The target was a DUF2262 domain-containing protein.

Target sequence: MNNVEIQDEFWGMIVKDRDIDLYTCRKLLKGEEIEVAFMPDEDDLHEVIEYAKEIFSHLEENDMAFREYAADEVLNHCREYIVEGAVITKEELANRMWIESFSVGSGKSFDLSYNDDGICGNHIIMVFVDEQGEPCGVDIAG

Starting binder sequence: MSEREEAFEKLRRALEEEGMTEEEAREFLGRLEDFAESLERNAETMSPRERDRALRAYLHYLRKKVRRLAAER

Co-folded model of the target and the binder:
């Protein structure tokens, strides 16, 4: 049994995954539990952990902006993933999304994984965010 | 992920350990391959390392989904 556990004052218990090269923890964001994945690779885990706090704080204030970006991208470029019969506006899609997780690694770019209340079926909406904090792409994963 | 074939075999075994049927495992592996291909189309905006991290995040998500489905059975 490999039991690499790290206790952090802000993040709580951070656990290294046995099979996938990442560390995870769970954290409440605006009353909802999300998962955070840390992927330091060859870099210092503590640096990634500190950067992730900045992302978390940014999400507490700006989650809707990311949801609106993602919804716009889905409706303009990924409409084929929307389930049959869904008549949905950008605002409706954005309001029915919630953060399931985010992941962060070296270089300070990160990604967000959004649950969308089944609007895109059994898929998840991933938003890629560059080192400047600007969303730079969406992919429908699944 | 320097050895894609080894990673896929490891994933297959992990999915079977979670109680996934052979058909379900085949479907999940197909989804993973499709996502990896999609990530290659983002090469102008995502470095190879960034794409690898996104793939790891998706793999982690798929594994969690399998666990939820197995628990519901």
């Amino acid at each position: 049994m490999n039991n690499v556990e790290i206790q952090d004052e802000f993040w709580g218990m951070i656990v290294k995954d046995r099979d996938i090269d990442l560390y995870t923890c769970r954290k409440l964001l605006k009353g909802e539990e999300i998962e955070v994945a840390f992927m330091p690779d060859e870099d210092d885990l503590h640096e990634v952990i500190e950067y992730a706090k900045e992302i978390f704080s940014h999400l507490e204030e700006n989650d809707m902006a990311f949801r609106e970006y993602a919804a716009d991208e889905v409706l303009n470029h990924c409409r084929e993933y929307i389930v049959e019969g869904a008549v949905i506006t950008k605002e409706e899609l954005a309001n029915r999304m919630w953060i399931e997780s985010f992941s962060v690694g070296s270089g300070k770019s990160f990604d967000l994984s959004y649950n969308d209340d089944g609007i895109c079926g059994n898929h998840i909406i991933m938003v890629f965010v560059d080192e400047q904090g600007e969303p730079c792409g969406v992919d429908i994963a699944g | 992920m320097s050895e894609r074939e080894e990673a896929f075999e490891k994933l297959r075994r992990a999915l079977e350990e979670e109680g996934m049927t052979e058909e379900e495992a085949r479907e999940f592996l197909g989804r993973l391959e499709d996502f990896a291909e999609s990530l290659e189309r983002n090469a102008e905006t995502m470095s190879p390392r960034e794409r690898d991290r996104a793939l790891r995040a998706y793999l982690h998500y798929l594994r969690k989904k399998v666990r939820r489905l197995a628990a519901e059975r």

All structures and effects on binding described here were computed predictions, not measurements.

## Design 1: L39V and L59W

The L39V/L59W variant was predicted to be a weaker binder than the starting sequence, which remained the template, the best design so far and the basis for the next. Binder Leu39 had rested against target Phe128, whereas the shorter valine made no lasting contact. Binder Trp59 lay against target Ile20, as leucine had. Losing the hydrophobic contact with Phe128 was a plausible cause, although the mutations were not tested separately.

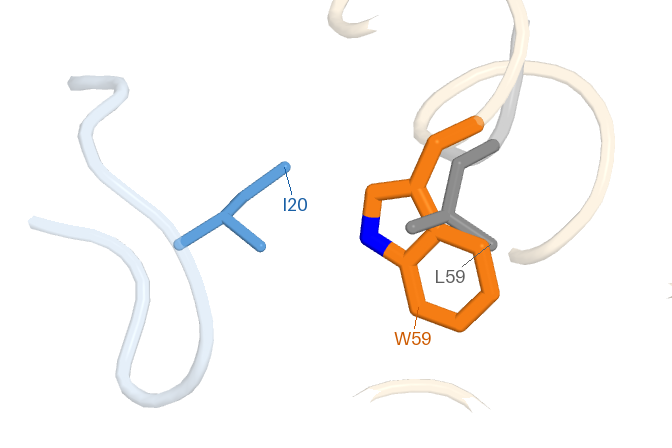
L59W beside target Ile20, with the old side chain in gray, the new one in orange and the target in blue. The close-ups each come from a single predicted structure, whose polar contacts are dashed; only those that persist from model to model count as bonds in the text.

## Design 2: Y61H

Following Y61H, the binder was expected to bind about as strongly as before, and the template was unchanged. Binder Tyr61 had packed against target Glu100 and Ile124. Histidine kept the Ile124 contact and hydrogen-bonded to Glu100, suggesting that a smaller, more polar ring could do the same job.

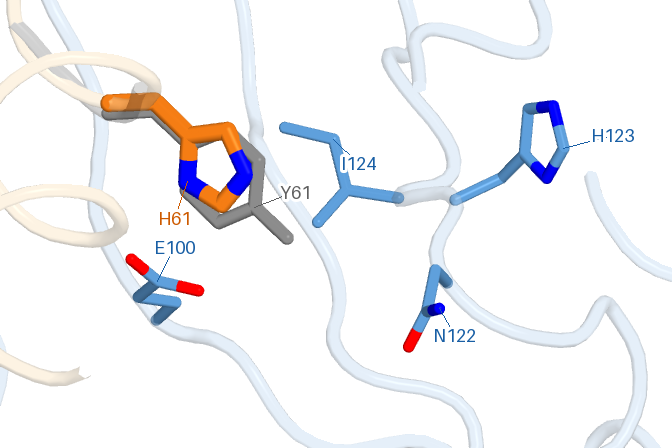
Y61H near target Glu100, Asn122, His123 and Ile124.

## Design 3: N42R

The modelled interface after N42R was more stable. Binder Asn42 had only grazed target Asp139. Arginine formed a salt bridge with that aspartate, hydrogen-bonded to the backbone of target Val138 and lay against target Phe128. Its long stem and positive tip probably suited a patch with an aromatic ring beside an acid. N42R entered the template.

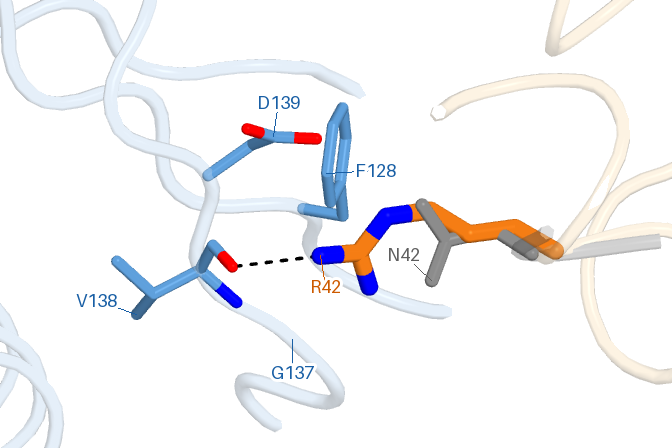
N42R with target Phe128, Gly137, Val138 and Asp139.

## Design 4: L59V

The L59V variant was essentially no different from the template in predicted binding and was not kept. At binder position 59, both leucine and valine touched target Ile20, so a smaller hydrophobic side chain appeared sufficient.

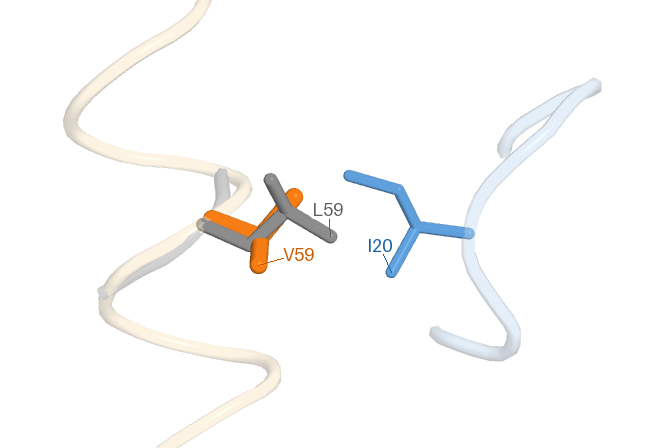
L59V next to target Ile20.

## Design 5: R31E and R42Q

Following R31E and R42Q, the binder was predicted to bind more weakly, and both were discarded. Binder Arg31 had hydrogen-bonded to the target backbone at Asn122 and Gly142, while glutamate, which cannot donate such bonds, only brushed Gly142. Binder Gln42 still met target Phe128 but lost the bond to Val138 and the salt bridge to Asp139. Either mutation could have been responsible, as both removed positive charge facing an acidic target.

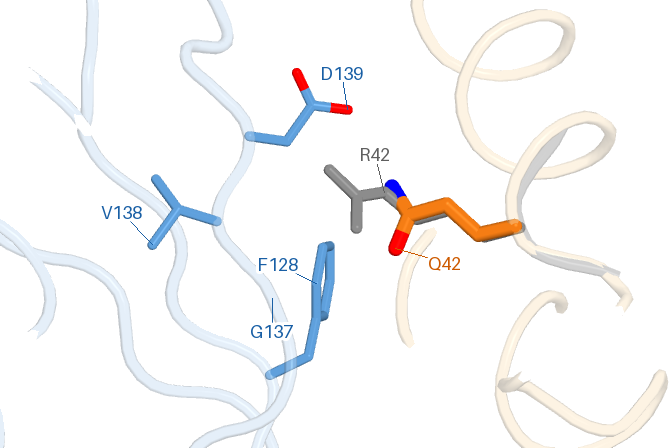
R42Q with target Phe128, Gly137, Val138 and Asp139.

## Design 6: R56N

The interface after R56N was computed to be less stable, so the template kept Arg56. This arginine had formed salt bridges with target Asp21 and Asp41 and a hydrogen bond to the Asp21 backbone. Asparagine preserved only the packing against target Ile20 and Met39, probably because it was too short and lacked the charge to engage the acids.

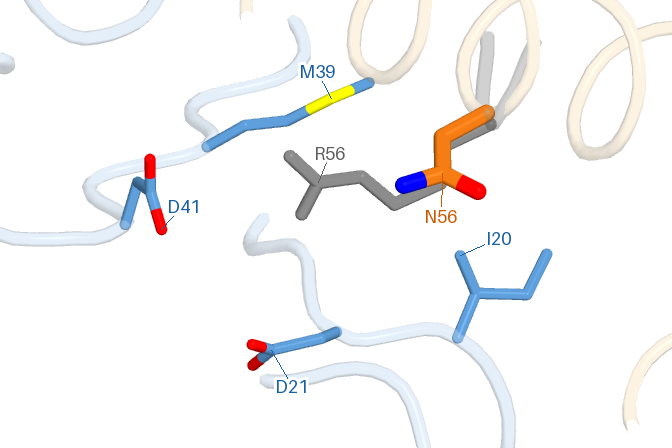
R56N among target Ile20, Asp21, Met39 and Asp41.

## Design 7: A57M

The A57M variant roughly matched the template in predicted binding and was not adopted. Binder Ala57 had scarcely reached the target, whereas methionine settled against target Ala37, Met39 and Ser103. There seemed to be room for a flexible side chain, but the added packing brought no clear benefit.

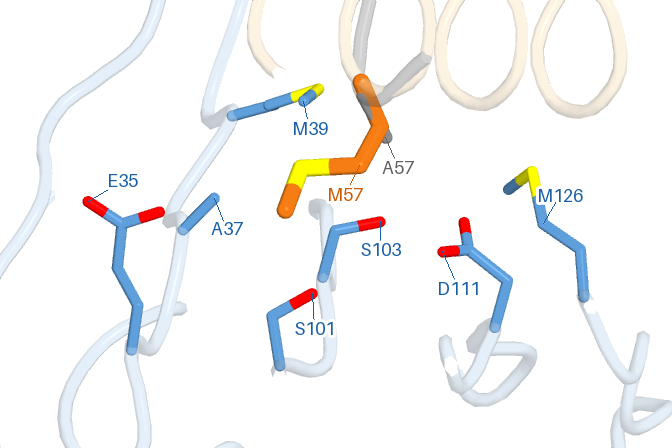
A57M with nearby target residues, including Ala37, Met39 and Ser103.

## Design 8: E50S

Following E50S, the binder was expected to bind more strongly. Binder Glu50 had hydrogen-bonded to target Ser109 while sitting close to the like charge of target Glu131. Serine kept the bond without the charge, so relief of repulsion was the likely explanation. E50S joined N42R in the template.

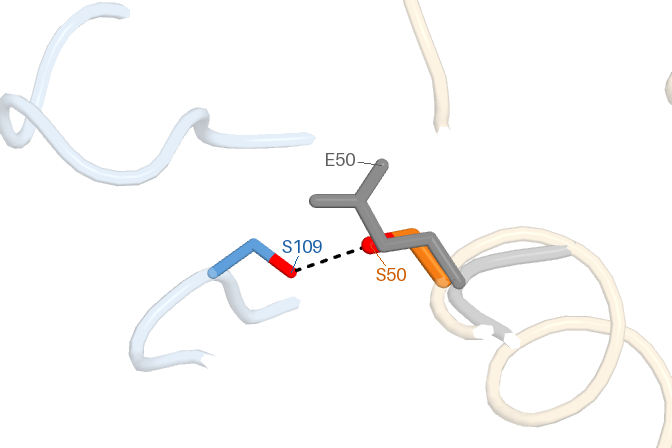
E50S beside target Ser109.

## Design 9: F35Y and K64A

The predicted interface after F35Y and K64A was less stable, and the template stood. Binder Phe35 had packed against target Met126, Phe128, Asp139 and Ala141. Tyrosine lost Phe128 and hydrogen-bonded to Asp139, while binder Ser38 lost its own bond to that residue. Binder Ala64 touched target Glu35 but could not replace the lysine's salt bridge. The cost could have come from either site.

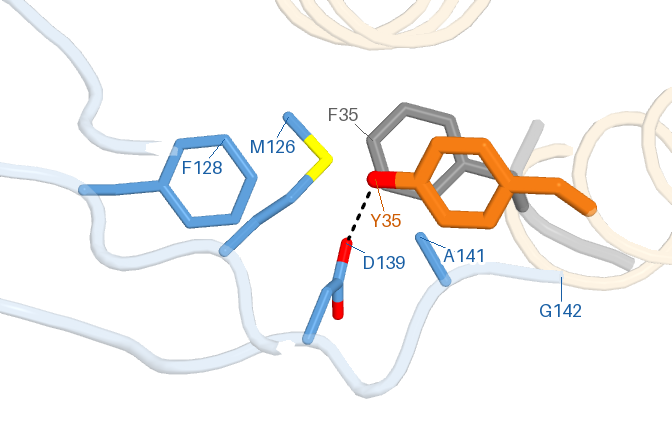
F35Y with target Met126, Phe128, Asp139 and Ala141.

## Design 10: L59R and R63K

The L59R/R63K variant was predicted to be a much weaker binder and was dropped. Binder Lys63 retained the arginine's salt bridges to target Asp17 and Asp19 but lost its contact with target Ile20. Binder Arg59 still touched Ile20, now placing a charge beside that hydrophobic side chain, and binder Lys10 let go of Asp19. Disturbance around this target loop may have contributed, but the contacts did not fully explain so large a decline.

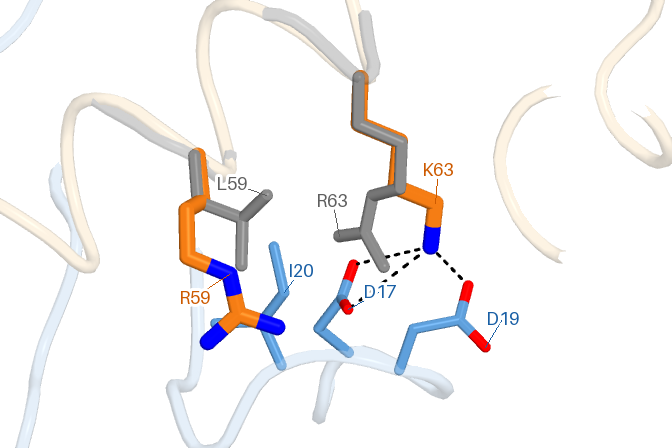
L59R and R63K beside target Asp17, Asp19 and Ile20.

## Design 11: A54Y

Following A54Y, the binder was computed to bind far more weakly, so Ala54 stayed. The alanine had lightly touched target Asp111, Met126 and Phe128. Tyrosine pressed against Asp111 and Phe128 and hydrogen-bonded to the backbone of target Val129. These gains did not account for the result; perhaps the bulky ring kept the binder's third helix from seating well against the target's strands.

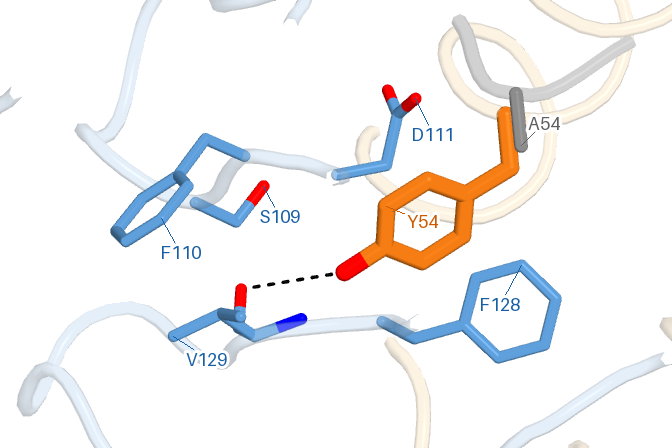
A54Y with nearby target residues, including Asp111, Phe128 and Val129.

## Design 12: Y61E

The modelled interface after Y61E was less stable, and the mutation was set aside. Binder Glu61 hydrogen-bonded to target Ser101 and Ser113 and touched Met126, but left target Ile124. Binder Ser38 and Leu39 also lost contacts. Since histidine had been tolerated, this position seemed to prefer a ring against Ile124 over a carboxylate on an already acidic surface.

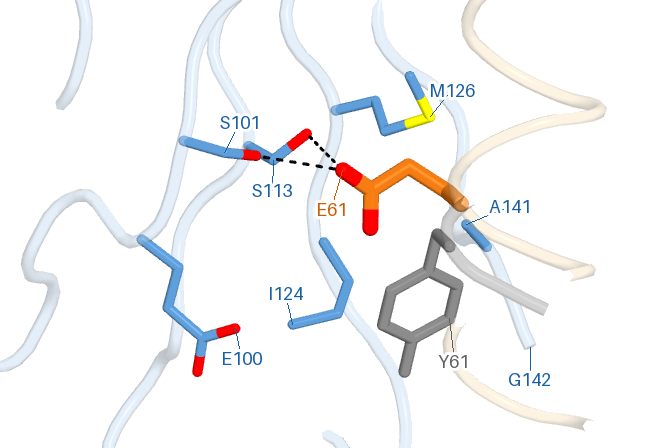
Y61E with target Ser101, Ser113, Ile124 and Met126.

## Design 13: A57N

The A57N variant was a weaker binder than the template in the prediction and was not retained. Binder Ala57 had skimmed target Met39, Ser103 and Asp111, and asparagine leaned on Ser103 without forming a hydrogen bond. Size alone was an unlikely cause, given the tolerance for methionine. Partly burying an amide without a partner was more plausible.

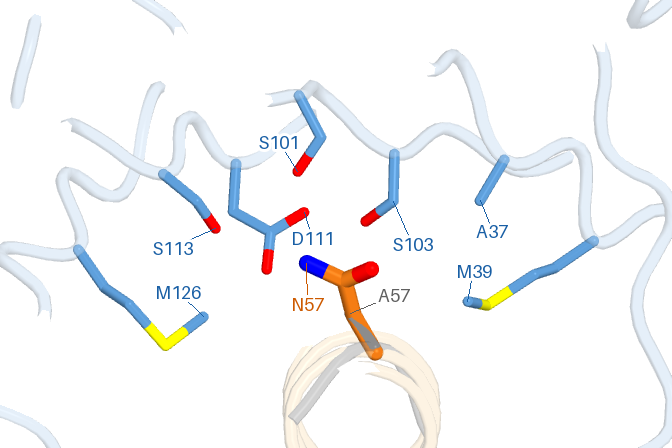
A57N with nearby target residues, including Met39, Ser103 and Asp111.

## Design 14: R42Y and K65Q

Following R42Y and K65Q, the binder was expected to bind more weakly, leaving the template unchanged. Binder Tyr42 kept the contacts with target Phe128 and Val138 and added Gly137, but gave up the salt bridge to Asp139. Binder Lys65 had hydrogen-bonded to the target backbone at Asn122 and Gly142, whereas glutamine found no steady partner. Either loss could have mattered.

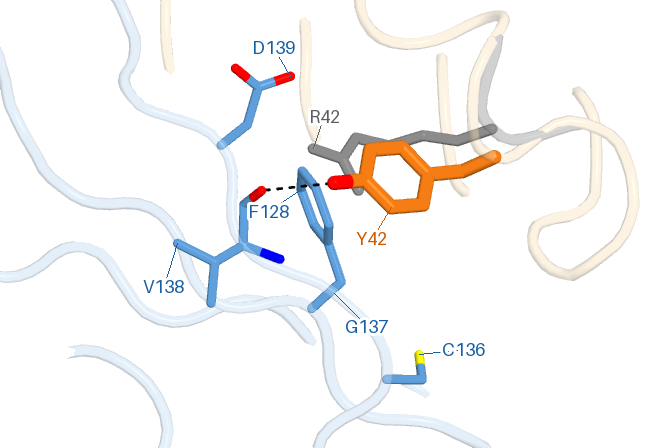
R42Y with target Phe128, Gly137, Val138 and Asp139.

## Design 15: F35W

The interface after F35W was predicted to be far less stable, and the template kept Phe35. Tryptophan hydrogen-bonded to target Asp139 but lost the packing against target Met126, Phe128 and Ala141, suggesting that its larger ring fitted this hydrophobic patch poorly. As in the design containing Tyr35, binder Ser38 lost its bond to Asp139.

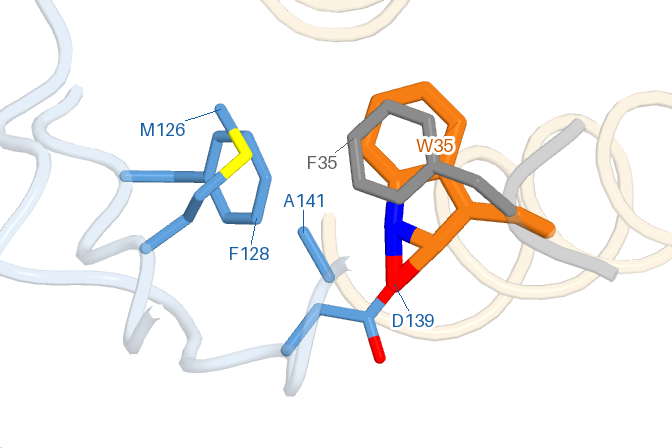
F35W with target Met126, Phe128, Asp139 and Ala141.

## Design 16: R56Y

The R56Y variant was computed to be a much weaker binder and was discarded. Binder Tyr56 touched only target Met39, losing the arginine's contact with Ile20 and its polar links to Asp21 and Asp41. Together with R56N, this pointed to a need for a long, positive side chain here.

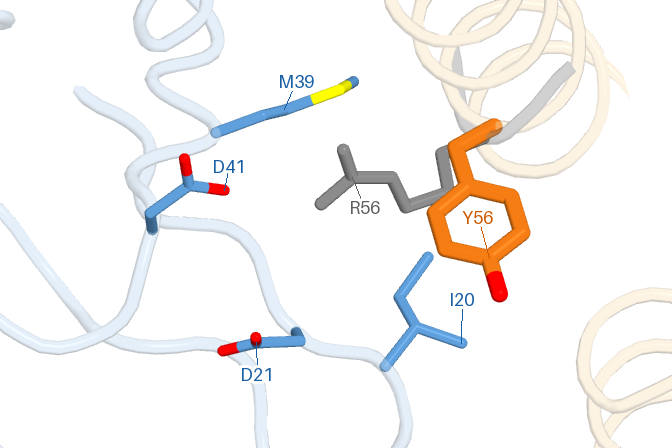
R56Y among target Ile20, Asp21, Met39 and Asp41.

## Design 17: K10H and A14F

Following K10H and A14F, the binder was predicted to bind more strongly, and both mutations entered the template. In the binder's first helix, Lys10 had touched target Asp19 and hydrogen-bonded to its backbone; histidine instead packed against Asp19 and Ile20. Neither alanine nor phenylalanine at binder position 14 made lasting contact with the target, and binder Arg56 lost its salt bridge to target Asp21 along with some packing. The contacts left the gain unexplained, and neither mutation could be credited alone.

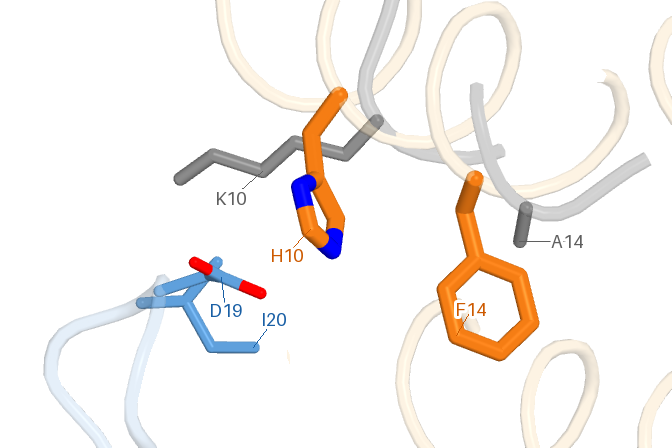
K10H and A14F with target Asp19 and Ile20.

## Design 18: H10I and R63M

The modelled interface after H10I and R63M was about as stable as before, and neither was kept. Binder Ile10 only brushed target Asp19 and Ile20, where histidine had packed. Binder Met63 lay against both residues but lacked the arginine's salt bridge to target Asp17. New packing may have offset these losses.

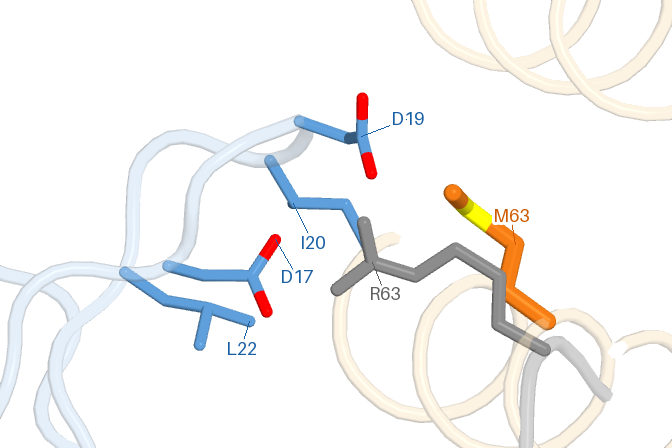
R63M near target Asp17, Asp19, Ile20 and Leu22.

## Design 19: K65Y

The K65Y variant was predicted to be a far weaker binder and was not adopted. Binder Tyr65 packed against target Asn122, His123 and Gly142 but lost the lysine's hydrogen bond to the Gly142 backbone. Binder Phe35, Arg56 and Tyr61 also lost contacts, suggesting that the ring shifted the binder on the target. Gly142 ends the target chain, so its terminal carboxylate may have favored lysine.

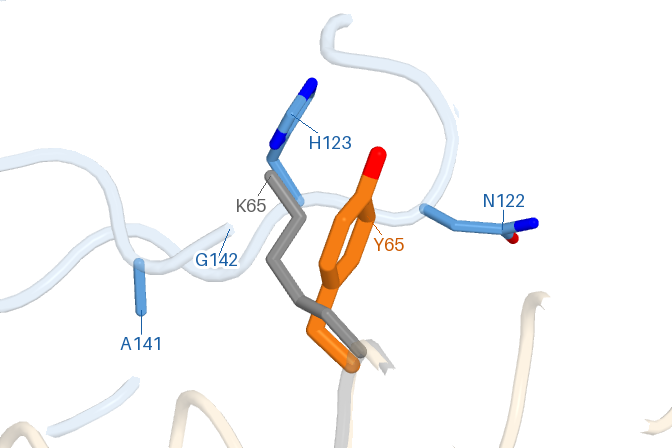
K65Y near target Asn122, His123 and Gly142, with the old binder laid onto the new pose.

## The resulting binder

The best design overall was design 17, carrying K10H, A14F, N42R and E50S. It was predicted to bind far better than the starting binder, and its interface was modelled with confidence.

Final binder sequence: MSEREEAFEHLRRFLEEEGMTEEEAREFLGRLEDFAESLERRAETMSPRSRDRALRAYLHYLRKKVRRLAAER

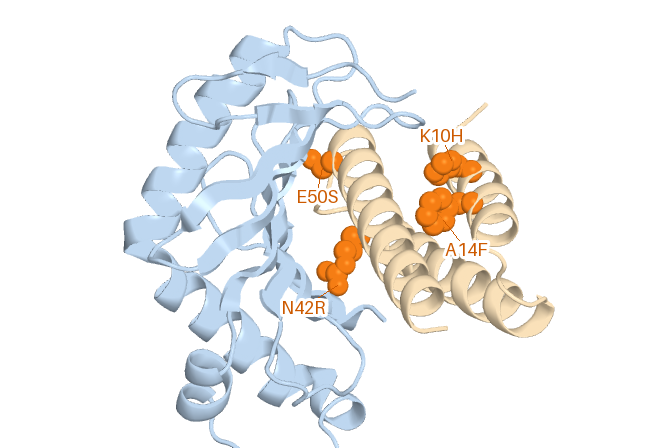
The final complex, with the target in pale blue, the binder in pale orange and the side chains that differ from the start as orange spheres.

## What the target wanted

On the binder's second helix, the predictions favored Phe35 against the hydrophobic patch of target Met126, Phe128 and Ala141, probably supported by Leu39. Arg42 suited the edge of that patch, combining packing with a backbone hydrogen bond.

On the binder's third helix, they favored neutral Ser50 near target Glu131, small Ala54, Arg56 reaching target Asp41, a ring at position 61 against target Ile124, and Lys65 at target Gly142. Binder position 57 accepted alanine or methionine, and position 59 leucine or valine. On the first helix, His10 and Phe14 were supported only as a pair.

The predictions argued against acidic side chains near the target's own acids, an unpartnered amide at binder position 57, tryptophan at 35, and tyrosine at 54, 56 or 65. Extra contacts alone did not ensure better predicted binding, which tended to favor side chains whose size and charge matched the local surface.